# An antibody interface on GroES

The surface that this antibody Fv covered on the co-chaperonin GroES of *Fusobacterium nucleatum* subsp. *polymorphum* consisted mostly of loops and their adjoining strands. It offered a phenylalanine ring, several lysines and backbone groups available for hydrogen bonding. All structures and binding differences described here were computed, not measured.

Target sequence: MNIKPIGERVLLKPIKKEEKTKSGILLSSKSSNTDTKNEAEVVALGKGEKLEGIKVGDKVIFNKFSGNEIEDGDIKYLIVNADDILAVIE

Starting Fv: VH: EVQLVQSGAEVKKPGSSVKVSCKASGGTFSNSAISWVRQAPGQGLEWMGGIGVSSGNTNYAQKFQGRVTITADESTSTAYMELSSLRSEDTAVYYCARRDYDTDAIDSWGQGTLVTVSS VL: NFMLTQPHSVSESPGKTVTISCTRSSGSITDEYVYWYQQRPGSAPTTVIYRDDERMSGVPDRFSGSIDSSSNSASLTISGLKTEDEADYYCQSSLFFLTYLVFGGGTKLTVL

Structure prediction before any mutation:
């Protein structure tokens, strides 16, 4: 895939969190009591001042009520506006 | 406690449009998503589309793509759904529903707006 | 896209237990959370269960949700049935994140 965001947009690949039971058994992020489907890896960047400080490969926290789905084969991506990036995880 | 109050019932002719409002009170509007769900007489619930209020991002069910427009006005805490090119099978009760950011649950439903499409 | 299939109706006596199934037609039931809604005649729906098995505030603990990955289904279980439980019940999941909602066809619960 060679999707390039236009303008102040970012292409994200959502990251699933690993959760554990009280016994330490690993759970998918979906089955957790806390829904954290708001972390993603930056896959591609458009252009603009709002993207300053964000680079490809960064982990970010984004507004989970934002973005449009883009599918490439079995991989699901989100394209979001820069304003919907809430934080970079360092 | 969030409350959603919808505009009143409407009677429409085929080929026209309807715009239903959904005013939120008693909670944070900007940090939510609003879905529109309809129910034809004697039928189940059907999702039409939704909007992330602060992002402005909209998603529409394929069935309604091109006929439905969903908007939100943060200054008035009001969401809108407009359905165009009305047909008799669009006769239904239209609900707005608010999804909470932290729980992802729909924690409030509007009272419903009956739209009747008849010639 | 997938469908969620529910029985059209179920009935049971007061004080007994009923289970309403919700079977996903393609993909895994565990891919996205399942929600359950109660709708009494003439009223808007209300949320009973969110995120598979969490009860909404004010919902009695006799209501429970569960997931069975082997049958690719979700279930709403109501124990100690009361006549006020008579309603339509809908399961709901989504295609992608919290958007593109998919509702089951609904189940009419009769308490005899």
């Amino acid at each position: 895939m060679n999707i390039k965001p236009i303008g102040e947009r970012v292409l994200l690949k959502p990251i699933k969190k690993e959760e554990k039971t009280k016994s330490g058994i690993l759970l998918s992020s979906k089955s957790s009591n806390t829904d954290t489907k708001n972390e993603a890896e930056v896959v591609a960047l458009g252009k603009g001042e709002k993207l300053e400080g964000i680079k490809v490969g960064d982990k970010v926290i984004f507004n989970k009520f934002s973005g449009n789905e883009i599918e490439d084969g079995d991989i699901k991506y989100l394209i979001v506006n820069a304003d919907d990036i809430l934080a970079v995880i360092e | 406690e969030v409350q959603l109050v919808q505009s009143g019932a409407e009677v429409k002719k085929p080929g026209s449009s309807v715009k239903v409002s959904c005013k939120a009170s008693g909670g944070t509007f900007s940090n939510s998503a609003i879905s529109w769900v309809r129910q034809a007489p004697g039928q189940g619930l059907e999702w039409m589309g939704g909007i992330g209020v602060s992002s402005g991002n909209t998603n529409y069910a394929q069935k309604f793509q091109g006929r439905v427009t969903i908007t939100a006005d943060e200054s008035t805490s009001t969401a809108y759904m407009e359905l165009s090119s009305l047909r008799s099978e669009d006769t239904a009760v239209y609900y707005c529903a608010r999804r909470d950011y932290d729980t992802d649950a729909i924690d409030s439903w509007g009272q419903g707006t009956l739209v009747t499409v008849s010639s | 896209n997938f469908m969620l299939t529910q029985p059209h109706s179920v009935s049971e006596s007061p004080g007994k237990t009923v289970t309403i199934s919700c079977t996903r037609s393609s993909g895994s039931i565990t891919d996205e959370y399942v929600y359950w809604y109660q709708q009494r005649p003439g009223s808007a729906p209300t949320t009973v269960i969110y995120r598979d098995d969490e009860r909404m505030s004010g919902v009695p603990d006799r209501f429970s949700g569960s997931i069975d990955s082997s049958s690719n289904s979700a279930s709403l279980t109501i124990s100690g049935l009361k006549t006020e439980d008579e309603a339509d019940y809908y399961c709901q999941s989504s295609l992608f994140f919290l958007t593109y909602l998919v509702f089951g066809g609904g189940t009419k619960l009769t308490v005899l």

Binder residues carry H: or L: for the heavy or light chain, and target residues have no prefix. Numbering is sequential along each chain. Each candidate was built on the baseline, the best design up to that point, and compared with it.

## The polar contacts

The first candidate was H:S55R/H:D104R. In CDR-H2, H:Ser55 had hydrogen-bonded to the Phe65 backbone and rested against Ser66, while H:Asp104 in CDR-H3 had formed a salt bridge with Lys64. Binding with these changes was predicted to worsen greatly, and no reliable pose emerged. An arginine facing Lys64 plausibly turned attraction into repulsion, although the added bulk at H:55 could also have been responsible.

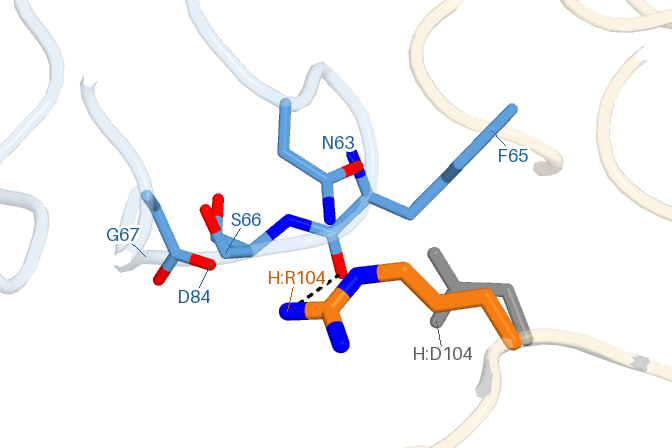
H:D104R is shown with target Asn63, Phe65 and Ser66, the old binder overlaid on the new pose (old side chain gray, new one orange, target residues blue). The close-ups each come from a single predicted structure, whose polar contacts are dashed; the discussion ignores those that don't recur across predictions.

L:R51H altered a CDR-L2 arginine that had hydrogen-bonded to the Asn33 backbone. The modelled complex bound less tightly than the baseline, which was kept. The histidine could not be placed with confidence, so the contacts offered no firm explanation.

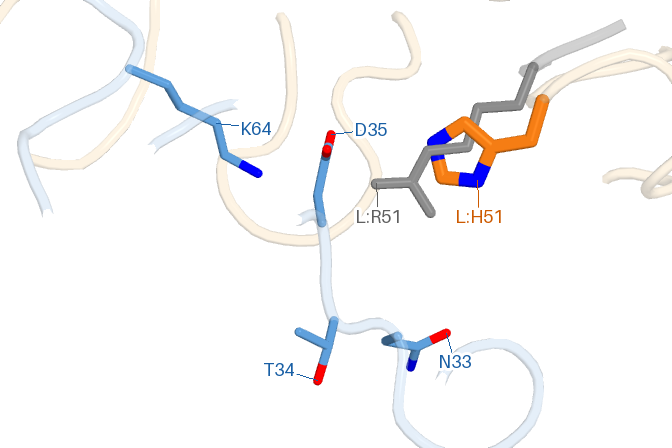
L:R51H is shown with target Asn33, Thr34 and Asp35.

In H:N31D/L:E32R, the CDR-H1 asparagine had only grazed Phe65, whereas the CDR-L1 glutamate had formed a salt bridge with Lys37. For this variant, predicted affinity fell far below the baseline. The pose was uncertain, but a positive charge beside Lys37 seemed the likelier cause, even though the two changes were not separated.

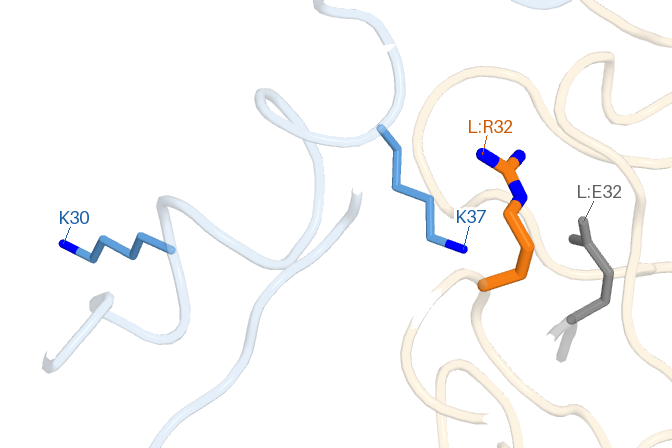
L:E32R is shown with target Lys30 and Lys37.

## The loop around Phe65 and its flanks

L:L98W replaced a CDR-L3 leucine that had lain against Lys64 and Phe65. If this change was made, binding was expected to be far better, and the candidate became the baseline. The tryptophan still touched Phe65 and added a hydrogen bond to the Lys64 backbone. Nearby, H:Tyr101 gained a bond to the Phe62 backbone, L:Phe97 reached Phe65, and L:Phe96 exchanged contact with Leu78 for Glu71. An indole offers both a broad nonpolar face and an NH donor, which probably suited a site where an aromatic ring adjoined accessible backbone.

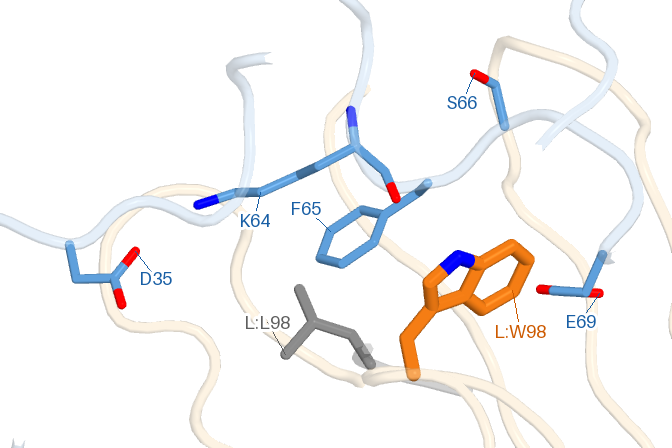
L:L98W is shown with target Lys64, Phe65 and Ser66.

L:T30E/L:R51A changed a CDR-L1 threonine that had leaned on Lys30 and the arginine that had bonded to Asn33. Binding with the pair was predicted to hold, and the baseline stayed. The glutamate brushed Ser28 and Lys30, the alanine brushed Ser31, and L:Asp53 gained a hydrogen bond to Ser31. The arginine's bond thus appeared dispensable or replaceable here, despite the earlier result with histidine.

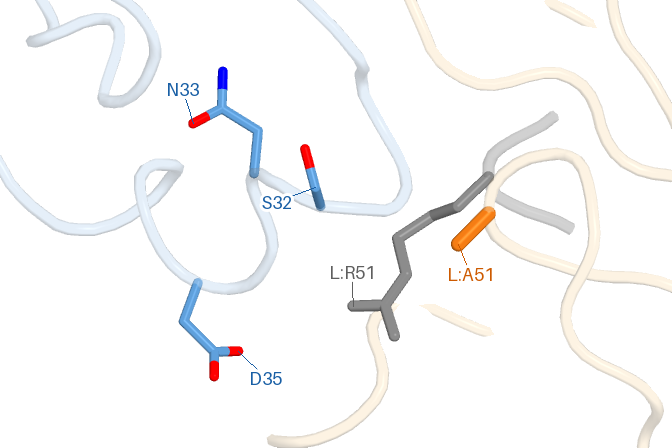
L:R51A is shown with target Ser32, Asn33 and Asp35.

H:A33K/H:N57L replaced a CDR-H1 alanine set against Phe65 and a CDR-H2 asparagine that had touched Ser66 and Gly67, bonding to the latter's backbone. The modelled complex bound much less tightly than the baseline and had no dependable pose. Lysine may have crowded Phe65, and a leucine side chain cannot form a hydrogen bond. Either could have explained the loss.

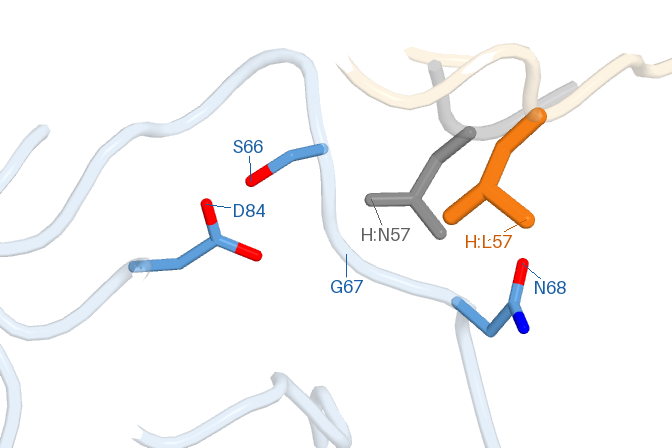
H:N57L is shown with target Ser66, Gly67 and Asn68.

In H:T28S/L:F97G, the CDR-H1 threonine had made no lasting contact, while the CDR-L3 phenylalanine had nestled against Lys37, Lys64 and Phe65. For this variant, computed affinity probably fell, and it was set aside. Neither new residue held steady contact. The binder shifted, losing the salt bridges of H:Asp104 and L:Glu32 and bringing the latter near the like-charged Glu19, though backbone groups found new bonds to Ser32 and Lys22. The missing ring may have helped to seat the binder.

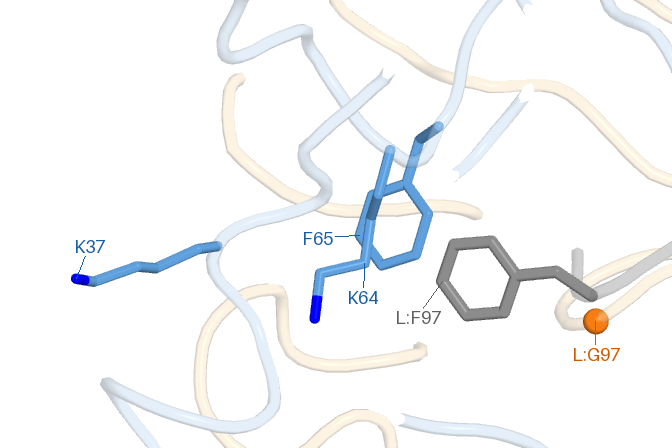
L:F97G is shown with target Lys37, Lys64 and Phe65.

H:S55T/H:R99F changed the serine bonded to the Phe65 backbone and a CDR-H3 arginine that had rested on Phe65. If both changes were made, binding was expected to be far poorer, so neither was kept. Yet the threonine retained the bond and touched Asn63 and Ser66, and the phenylalanine still met Phe65. Elsewhere, H:Asp104 came close to Asp35, and L:Asp52 lost a salt bridge with Lys30. Disturbed charge balance was a possible reason, since the direct contacts explained little.

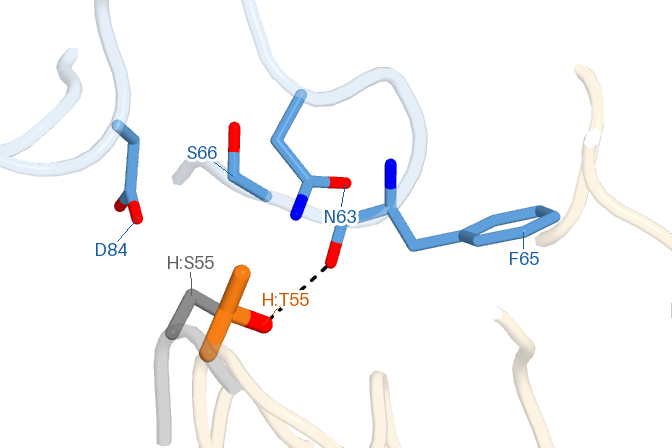
H:S55T is shown with target Asn63, Phe65 and Ser66.

## Around Lys37, Gly67 and Glu69

H:N57T/L:Y33D replaced the asparagine at the Gly67 backbone and a CDR-L1 tyrosine that had lain against Lys30 and Lys37. Binding with the pair was predicted to improve slightly, and both changes entered the baseline. The threonine preserved the Gly67 bond and the Ser66 contact. The aspartate formed a salt bridge with Lys37 as L:Glu32 lost its own. Trading one bridge for another may explain why the gain was small, though neither change could be credited alone.

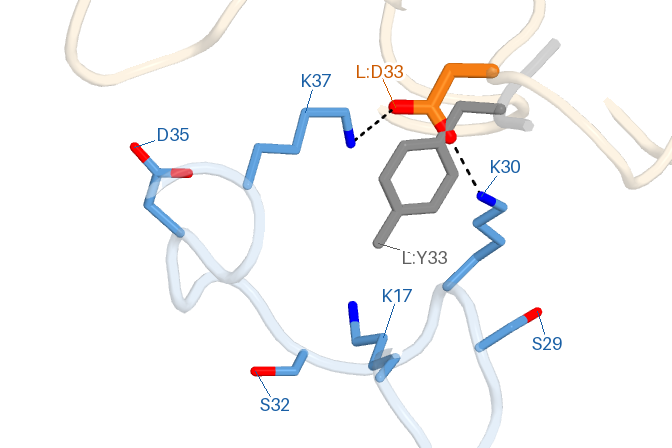
L:Y33D is shown with target Lys30, Asp35 and Lys37.

H:S54A/L:T99S altered two hydrogen-bonding residues, a CDR-H2 serine paired with Asn63 and a CDR-L3 threonine paired with Glu69. The modelled complex bound about as tightly as the baseline, which was retained. The alanine only skimmed Asn63, while the new serine kept the Glu69 bond. Either the Asn63 bond was worth little, or small gains elsewhere, such as H:Thr57 settling against Gly67, offset its loss.

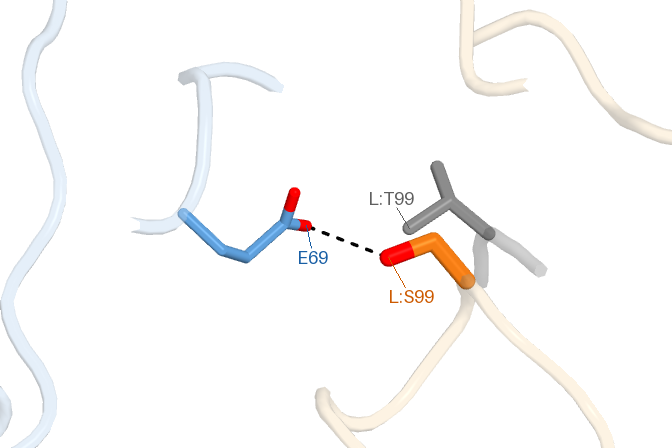
L:T99S is shown with target Glu69.

L:T99S/L:Y100N again changed the threonine bonded to Glu69, now with the adjacent tyrosine, which had scarcely reached that glutamate. For this variant, predicted affinity rose slightly, making it the baseline. This time the serine had no stable contact, and the asparagine remained marginal. H:Thr57 gained contact with Gly67 and L:Trp98 with Ser66, so the benefit may have come indirectly from how the loops settled.

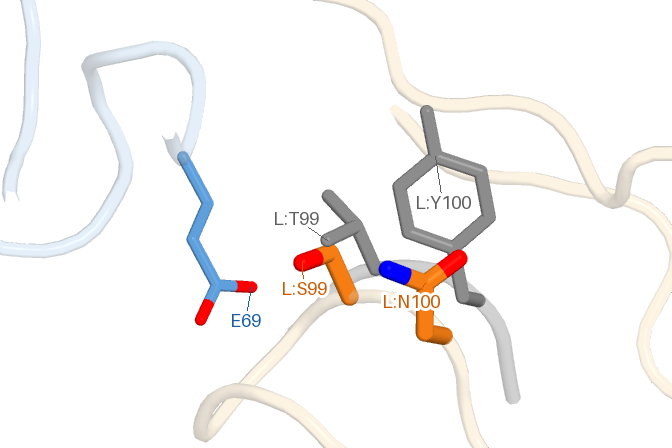
L:T99S/L:Y100N is shown with target Glu69.

## CDR-H3 and Lys64

H:S55N/H:D104Y replaced the serine beside Phe65 and Ser66 and the aspartate that by then bridged both Lys37 and Lys64. If these changes were made, binding was expected to be far poorer, and they were dropped. The asparagine kept the Phe65 backbone bond but not the Ser66 contact, and the tyrosine lay against both lysines and Phe65. H:Thr57 lost its hold on Gly67, and H:Arg99 left Phe65. Other acidic residues took up the lysines, so the cost may have reflected a disturbed CDR-H2 as well as the missing charge.

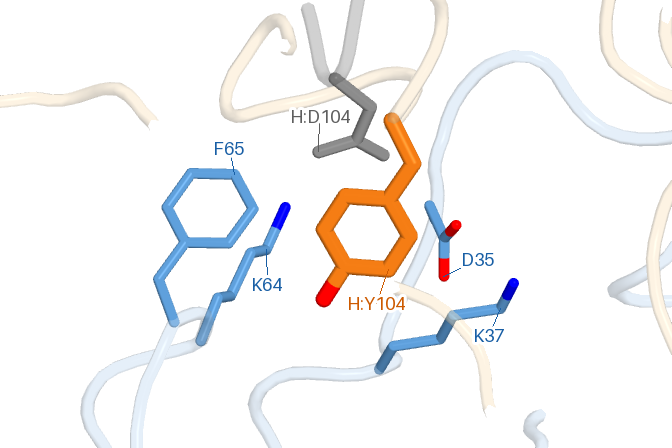
H:D104Y is shown with target Lys37, Lys64 and Phe65.

H:S54A/H:Y101E changed the serine bonded to Asn63 and a well-connected CDR-H3 tyrosine. H:Tyr101 had covered Asn63 through Phe65, bonded to the Phe62 and Lys64 backbones, and used its own backbone to bond to Lys64. Binding with the pair was predicted to hold, leaving the baseline unchanged. The alanine hardly met Asn63, and the glutamate kept only the contact with Lys64 and the bond from its own backbone. A negative charge near that lysine, together with new CDR-L1 contacts to Lys20, may have compensated for the ring.

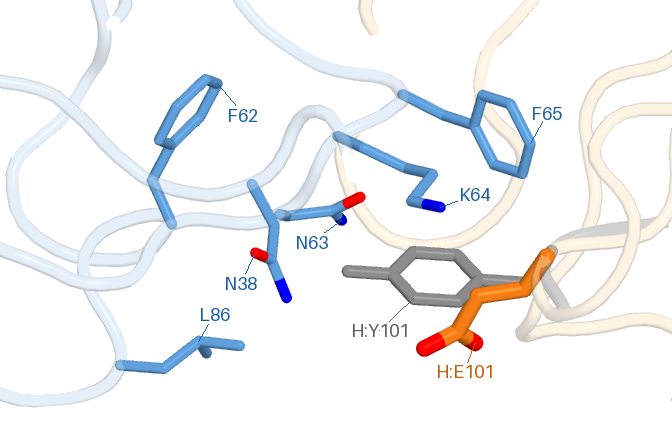
H:Y101E is shown with target Phe62, Asn63, Lys64 and Phe65.

H:Y101L/L:E32W replaced the same tyrosine along with the CDR-L1 glutamate, by then salt-bridged to Lys76. The modelled complex bound far less tightly than the baseline. The leucine touched Lys64 and Phe65 without hydrogen bonds, and the tryptophan lay on Lys37. The pose moved, pulling L:Phe97 off Lys64 and Phe65 and placing H:Arg99 near the like-charged Lys37. Losing polar anchors on both chains plausibly allowed the shift.

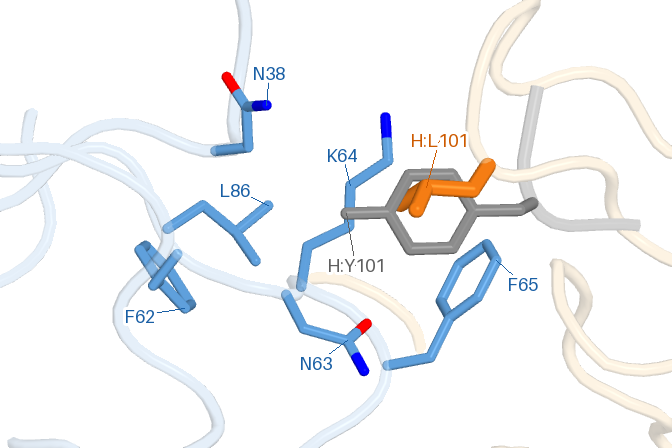
H:Y101L is shown with target Phe62, Lys64 and Phe65.

## The light-chain rim

L:D31Y changed a CDR-L1 aspartate that had made only glancing contact with Lys16. For this variant, predicted affinity stayed level, and it was not adopted. The tyrosine's backbone bonded to Lys20, L:Asp53 paired with Lys22, and L:Glu54 bonded to Ser23. Such peripheral polar contacts probably gained little over contact with water.

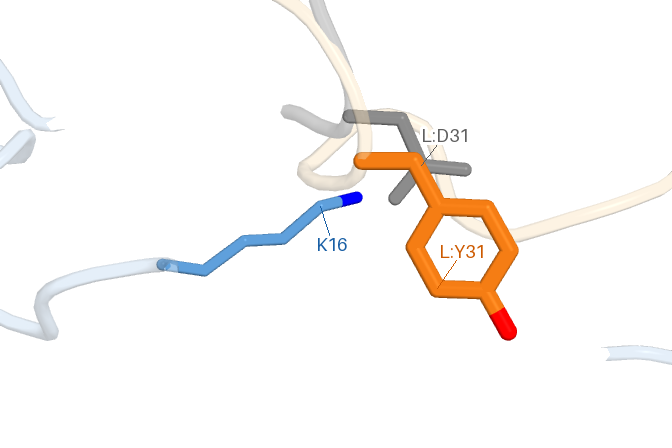
L:D31Y is shown with target Lys16.

H:N59Q/L:D53W replaced a CDR-H2 asparagine bonded to Asn68 and a CDR-L2 aspartate with no consistent partner. If both changes were made, binding was expected to be comparable, so the baseline stood. The glutamine bonded to the Gly67 backbone as H:Thr57 lost that bond. The tryptophan spread across Ser29 through Ser32 and bonded to Ser32, while neighbouring residues formed salt bridges with Asp35 and Lys30. The contacts did not explain why this broader footprint brought no gain.

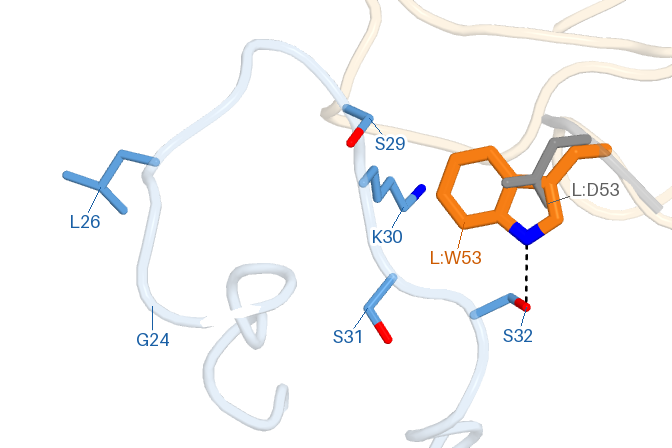
L:D53W is shown with target Ser29, Lys30, Ser31 and Ser32.

## The whole interface

The best design carried H:N57T/L:Y33D/L:L98W/L:T99S/L:Y100N. Its interface was modelled with confidence, and it was predicted to bind far better than the start.

Its sequence: VH: EVQLVQSGAEVKKPGSSVKVSCKASGGTFSNSAISWVRQAPGQGLEWMGGIGVSSGTTNYAQKFQGRVTITADESTSTAYMELSSLRSEDTAVYYCARRDYDTDAIDSWGQGTLVTVSS VL: NFMLTQPHSVSESPGKTVTISCTRSSGSITDEDVYWYQQRPGSAPTTVIYRDDERMSGVPDRFSGSIDSSSNSASLTISGLKTEDEADYYCQSSLFFWSNLVFGGGTKLTVL

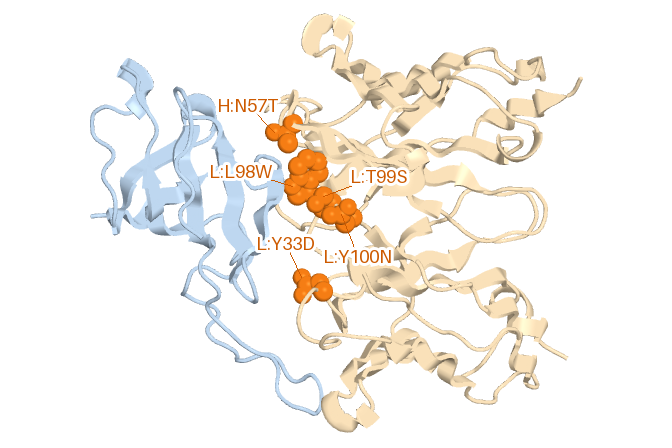
The final complex is shown with the target pale blue, the binder pale orange and side chains that differ from the start as orange spheres.

The predictions favored a binder that surrounded Phe65 and hydrogen-bonded to the backbone from Phe62 to Gly67. The clearest preference was for tryptophan at L:98, the one large gain traced to a single change. Evidence from paired changes supported an aromatic ring at L:97, a small residue at H:33, arginine at H:99, serine at H:55 and a compact hydrogen-bonding side chain at H:57. The surrounding lysines were best met by acidic residues, with H:Asp104 facing Lys37 and Lys64, L:Asp33 facing Lys20 and Lys37, and L:Glu32 facing Lys76.

H:54 and parts of the light-chain rim were more permissive, and H:101 accepted glutamate in one pairing. Extra contacts at the rim earned no predicted advantage. The computed results argued against placing positive charges opposite the lysines, exchanging their acidic partners for aromatic rings, enlarging the small residues beside Phe65, or removing the ring at L:97.